The target is a DUF6572 domain-containing protein from Xanthomonas.

Target sequence: MVEEFDVIDAAGLSPDGRVGLMMFEHRDWSNPAQQLQDLHKKCQAYLSYAMDGEMARDNPQYAGRSVWIRLVAQVLPPSHVIPYLAQLKAALAKHQLEFQLAHYDPANESTGVNSLLVI

Starting nanobody, numbered sequentially along the chain: EVQLVESGGGLVQPGGSLRLSCAASGRTFSSYSSGWYRQAPGKGRELVAGINGSGTATGYADSVKGRFTISRDNAKNTLYLQMNSLRPEDTAVYYCAFFVVSDVVVVRGPFAYWGQGTLVTVSS

A model of the two together, with the target as the first chain:
């Protein structure tokens, strides 16, 4: 979860040969300042994991690959949160990491896990 | 809800073959990355083979490359593992898993559905 700063929630190999590092946000954005602060800390931990050699040590098949980071939100971020996500995306792009947003609600099985949102 | 039932395990001699199946019910399977994991006695659960939701990307543990093939049939809601040239070190309980992602071959993740497992024993 996003509030668990010392955990990589999920990692995988994408078809384009990049490594995906994924994090899951279960909270409803009722306290967006706290959620965004937690997200920044989580992204900083993910950046360090990708860049300091720990990712390659944990899985040698990931060594030397480009990385993307995905936030999987259970609750769709409201429109006033989107500009802050765009700032985070731009900051991570300076480190050649793509930031992605997806929506998945496990209680609503009609939500797809394969749909990226534009930010 | 997704429910997973593995089948196809059993006793086989070294050099033999088995085909594992994972029948799943619930949502459209093209929405889930999936994989086969195994746990030998006294060891942790390890990735054997993974596949993305559409079946366009696969990944294998080094110990099984060239011997095992993962595939999926989304029309039948079924995941497969073809296991050839089996060795005694392949003896384990094999689990299928489906992850709450669609486009990556997942090595680990917290949002997954797991089967109950099927035992594979490779012995003379």
């Amino acid at each position: 979860m996003v509030e668990e700063f010392d955990v990589i929630d999920a990692a995988g190999l994408s078809p384009d040969g990049r490594v995906g590092l994924m994090m899951f946000e279960h909270r409803d954005w009722s306290n967006p300042a706290q959620q965004l602060q937690d997200l920044h800390k989580k992204c900083q931990a993910y950046l360090s994991y990708a860049m300091d050699g720990e990712m390659a040590r944990d899985n040698p098949q990931y060594a030397g690959r480009s990385v993307w980071i995905r936030l999987v939100a259970q609750v769709l971020p409201p429109s006033h949160v989107i500009p802050y996500l765009a700032q985070l995306k731009a900051a991570l792009a300076k480190h050649q990491l793509e930031f992605q947003l997806a929506h998945y609600d496990p209680a609503n099985e009609s939500t797809g896990v394969n749909s990226l949102l534009v930010i | 809800e997704v429910q997973l039932v593995e089948s196809g395990g059993g006793l086989v001699q070294p050099g033999g073959s088995l085909r594992l199946s994972c029948a799943a019910s619930g949502r459209t399977f093209s929405s889930y990355s999936s994989g086969w994991y195994r746990q030998a006695p006294g060891k942790g659960r390890e990735l054997v083979a993974g596949i993305n939701g559409s079946g366009t990307a696969t990944g294998y543990a080094d110990s099984v490359k060239g011997r095992f093939t993962i595939s999926r049939d989304n029309a039948k809601n079924t995941l497969y593992l073809q296991m050839n040239s089996l060795r005694p070190e392949d003896t384990a309980v094999y689990y299928c898993a489906f992850f709450v992602v669609s486009d990556v071959v997942v090595v680990r993740g917290p949002f997954a559905y797991w089967g109950q497992g099927t035992l594979v024993t490779v012995s003379s």

All structures and outcomes here are computed predictions, not measurements.

## Variant 1

Y32R/F111W, in CDR1 and CDR3, is predicted to be harmless but brings no gain. The larger W111 keeps the phenylalanine's contacts with target M1 and F24 and reaches target V72 and Y104. However, the hydrogen bonds from binder Y32 and R27 to target Y104 disappear, perhaps offsetting the added packing. The starting design remains the incumbent, the best so far.

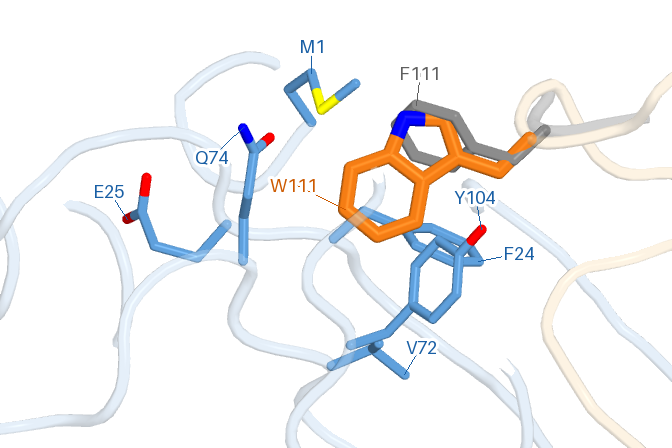
F111W, old side chain in gray and new in orange, with target residues including M1, F24, V72 and Y104 in blue. Here and below, any dashes link polar atoms that lie close in one sampled model; some don't hold up in repeat predictions, and the text doesn't count them.

## Variant 2

V101F/V107F, both in CDR3, gives a large predicted gain and becomes the incumbent. Binder F107 keeps the backbone hydrogen bond to target A11 and extends its packing from target Y62 to A11, G12, V19 and N59, apparently filling space that valine leaves empty. Binder F101 trades target M22 for R70, V72 and A102. Neither mutation can be credited alone.

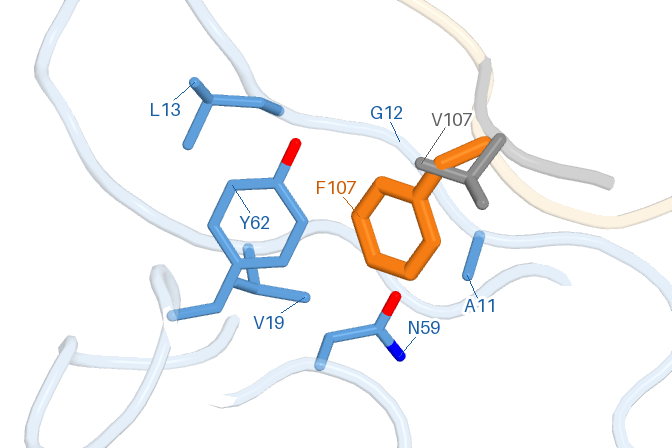
V107F with target A11, G12, V19, N59 and Y62.

## Variant 3

A57L/F101V/R108W ranks higher, and all three mutations are carried forward. In CDR2, L57 rests against target L13 and P15, where alanine has no stable contact. Binder W108 preserves arginine's hydrogen bonds to the target backbone at I8 and A11 and adds packing against target A10. The restored V101 returns to target M22, suggesting that a ring is dispensable there.

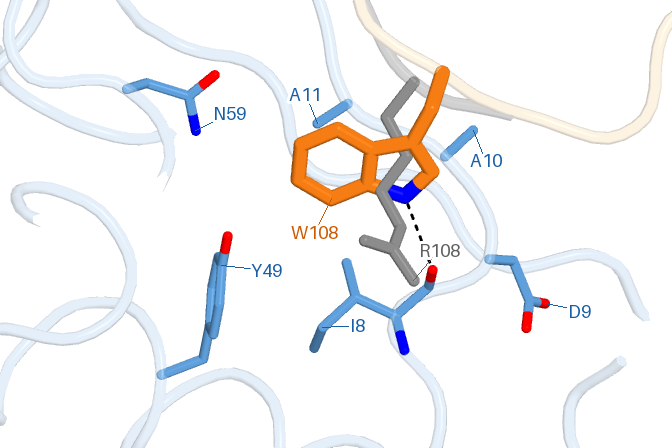
R108W with target I8, A10 and A11.

## Variant 4

S31F/V104F comes out far behind in the prediction. In the incumbent, binder S31 touches target V113, and binder V104 nestles among target G12, L13, M22 and W68. Phenylalanine may be too bulky for that niche, but the variant cannot be placed reliably, so no new contacts support the idea.

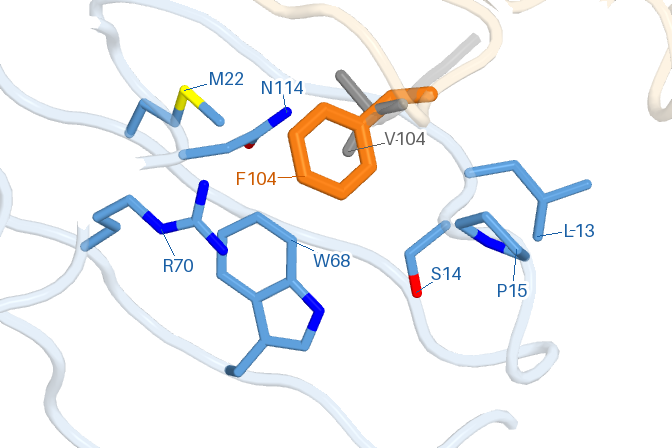
V104F with target L13, S14, M22 and W68.

## Variant 5

The CDR2 pair N52Y/L57A is predicted to be very harmful. Binder Y52 turns a glancing contact with target P15 into packing along L13 to P15, with hydrogen bonds to that backbone. Yet A57 gives up leucine's contacts, and binder F99 leaves target A10, M22 and F24. The new bonds seemingly cannot repay the lost hydrophobic packing.

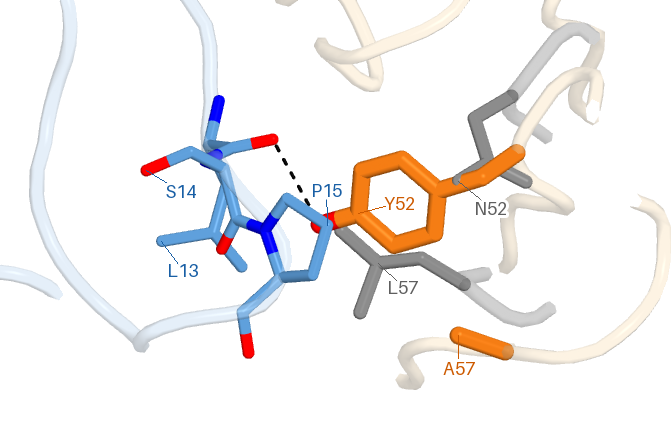
N52Y/L57A with target L13, S14 and P15.

## Variant 6

S31M/Y32D/V105L ranks lower. Binder M31 still meets target V113, D32 is as marginal as the tyrosine it replaces, and L105 retains the backbone bond to target L13. These local contacts explain little, although binder F99 again loses its packing.

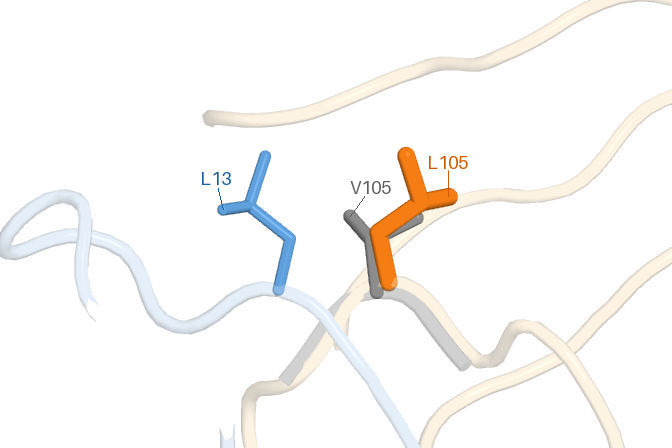
V105L with target L13.

## Variant 7

F99Y/S102G/F107S, all in CDR3, brings a large predicted loss. The mutations add a hydroxyl to a ring lying against target A10, M22 and F24, remove the serine that bonds to target N114, and strip away the ring beside target Y62. Any of these could matter, and no dependable model of the complex emerges to distinguish them.

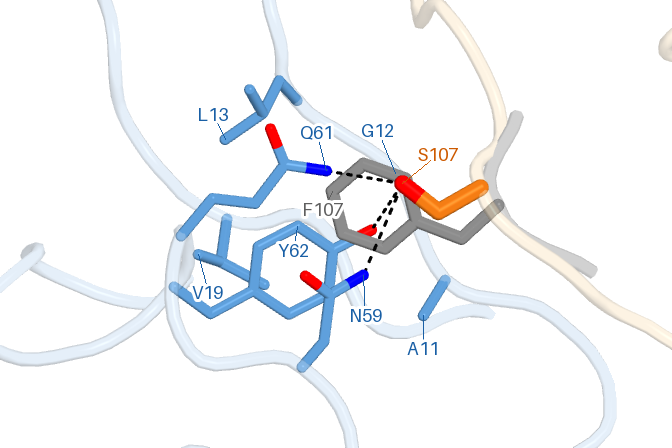
F107S with target A11, G12, N59 and Y62.

## Variant 8

V100P/F111Y comes out ahead in the prediction and takes over as the incumbent. Whereas binder F111 has no lasting contact, Y111 lies against target M1, D9 and F24 and hydrogen-bonds to target E4 and the M1 backbone. A ring with a polar tip plausibly suits this partly acidic patch. Binder P100 keeps valine's contacts with target F24 and Y104 and may stiffen CDR3, while binder Y32 regains its bond to target Y104.

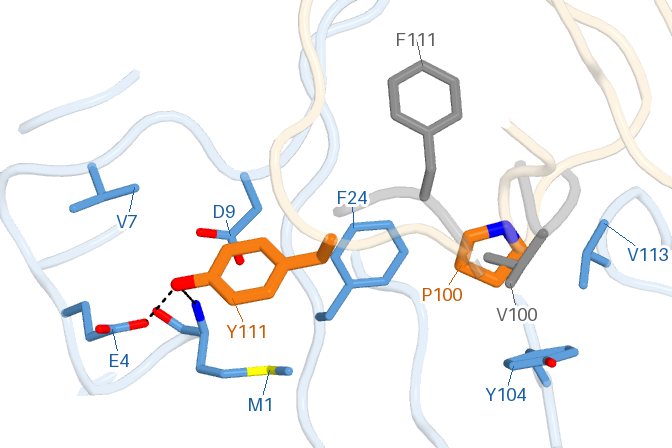
V100P/F111Y with target M1, E4, D9, F24 and Y104.

## Variant 9

L57A/P100S/S102G is predicted to be harmful. Binder A57 keeps target P15 but loses S14, and binder S100 keeps target Y104 but loses F24. Binder residue 102 only grazes the target either way, so thinner packing at the other two sites is a likely cost, perhaps along with a floppier loop.

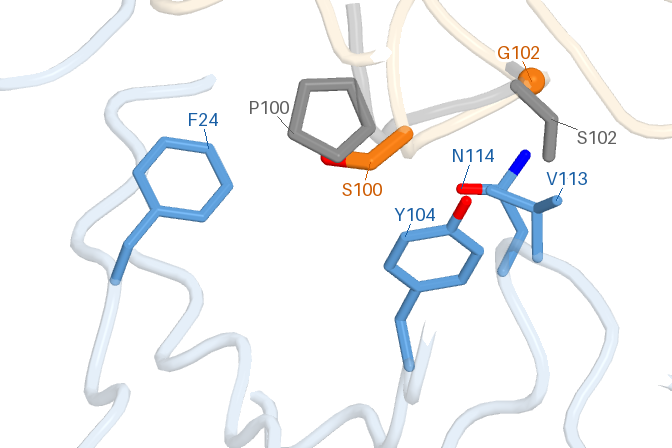
P100S/S102G with target F24, Y104, V113 and N114.

## Variant 10

With T28Q/V104A/F107Q, the design ranks far worse. Binder A104 merely brushes the niche that valine fills. Binder Q107 keeps the backbone bond and adds a hydrogen bond to target Q61, but forfeits the ring's packing. Since binder residue 28 stays peripheral, lost nonpolar contact in CDR3 is the likelier cause.

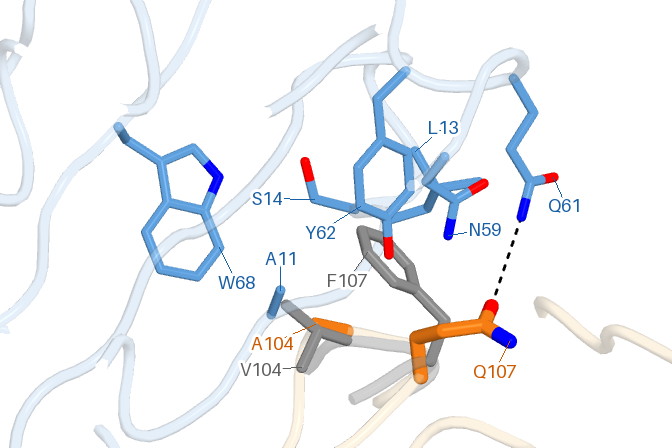
V104A/F107Q with target L13, S14, Q61, Y62 and W68.

## Variant 11

P100W/V104T/F107S falls far behind in the prediction. It puts bulk where proline meets target F24 and Y104, and hydroxyls where nonpolar side chains meet target W68 and Y62. Crowding and poorer hydrophobic fit are both plausible, but the binder's placement is too uncertain to reveal new contacts.

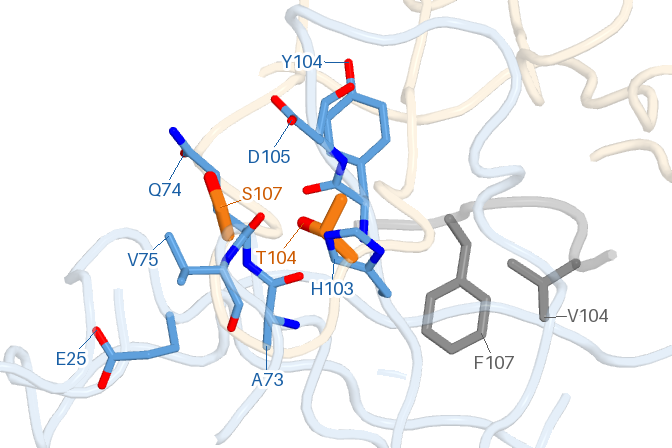
V104T/F107S, with the variant laid onto the incumbent's pose, alongside target E25, Q74, H103 and Y104.

## Variant 12

For L57P/Y111F, the predicted loss is large. Binder P57 lets go of target S14 and P15. Without its hydroxyl, binder residue 111 loses the bonds to target M1 and E4 and retains only target F24. This fits an anchoring role for the hydroxyl, though the CDR2 change may contribute as much.

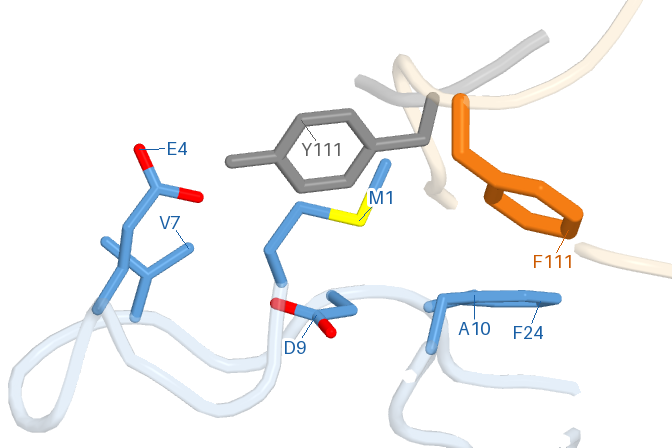
Y111F with target M1, E4, D9 and F24.

## Variant 13

P100R/V105T ranks much lower. Binder R100 holds target Y104 but not F24, while T105 keeps the backbone bond to target L13. The binder shifts, and its W108 loses the bond to target I8. A long, charged side chain may fit poorly against the aromatic pair that proline covers.

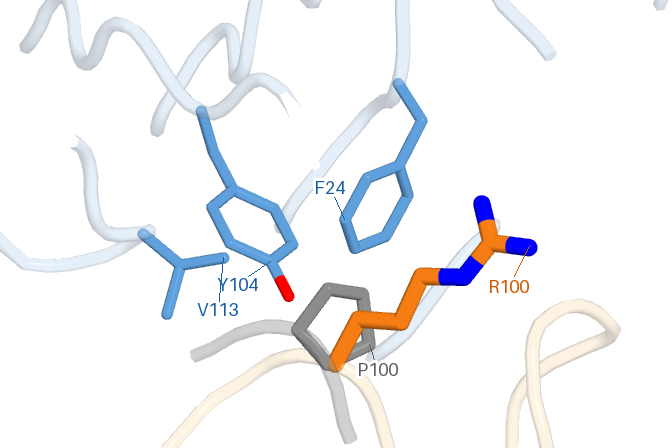
P100R with target F24, Y104 and V113.

## Variant 14

F107H/Y111N/Y113T comes out behind in the prediction. Binder H107 packs against target L13 and Y62 and hydrogen-bonds to the latter, perhaps partly replacing phenylalanine's broader contact. The short N111 sustains none of tyrosine's interactions, and binder T113 loses only a faint touch on target Y104 and P106.

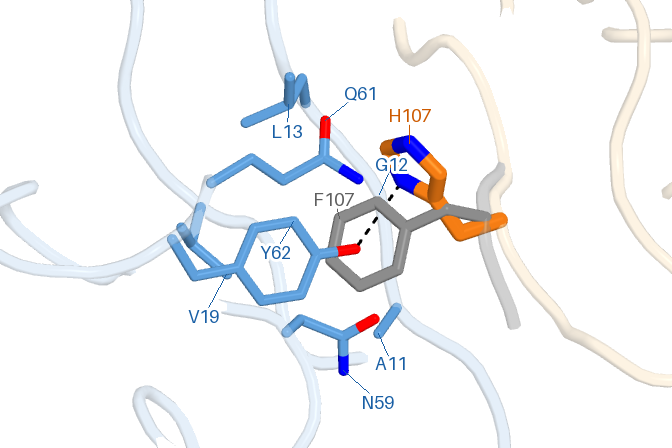
F107H with target A11, L13 and Y62.

## Variant 15

L57A/P100V/F107V restores three starting residues and is predicted to be very harmful. Binder V100 still meets target F24 and Y104, but A57 loses target S14, and V107 loses target G12, V19 and N59. The backbone bond to target A11 survives, suggesting that it needs side-chain packing around it.

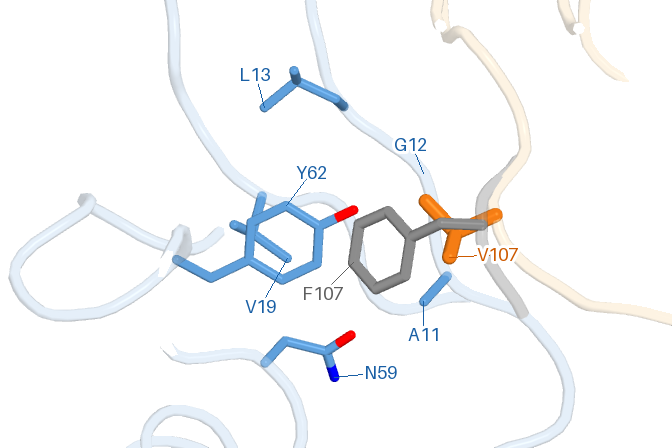
F107V with target A11, G12, V19, N59 and Y62.

## What the target favors

The best design is variant 8, carrying A57L/V100P/V107F/R108W/F111Y. It ranks far better than the start, and its interface is predicted with confidence.

Final sequence: EVQLVESGGGLVQPGGSLRLSCAASGRTFSSYSSGWYRQAPGKGRELVAGINGSGTLTGYADSVKGRFTISRDNAKNTLYLQMNSLRPEDTAVYYCAFFPVSDVVVFWGPYAYWGQGTLVTVSS

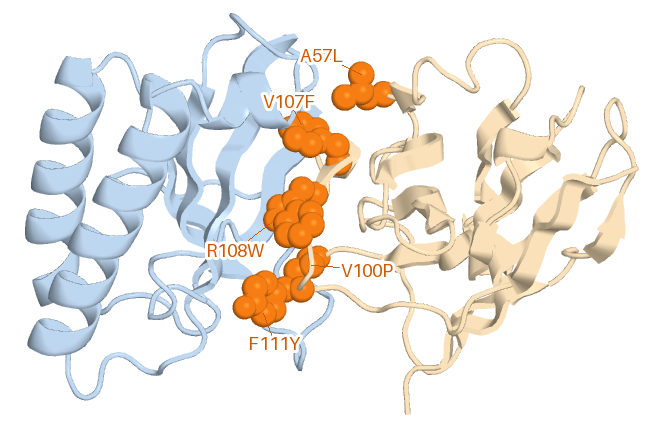
The final complex, target in pale blue and binder in pale orange, with side chains that differ from the start as orange spheres.

The predictions favor a CDR3 that pairs its backbone with the target strand at A11 and L13, through binder residues 105, 107 and 108, and surrounds those bonds with fitted side chains. Because mutations come in groups, each positional preference is an inference.

On the binder, the favored pattern is valine at 104 for the niche by target M22 and W68, phenylalanine at 107 beside target Y62, and tryptophan at 108 over target I8 and A10. Tyrosine at 111 combines packing with hydrogen bonds to target M1 and E4. Compact P100 and V101 cover target M22, F24 and Y104, and binder L57 reaches target P15. Binder D103, never varied, forms a salt bridge with target R70, while binder R27 and Y32 bond to target P106 and Y104.

The predictions disfavor resizing binder residue 104 or making it polar, small or polar residues at 107, bulky or polar ones at 100, and giving up L57 or Y111. Added hydrogen bonds do not rescue the variants that sacrifice this packing.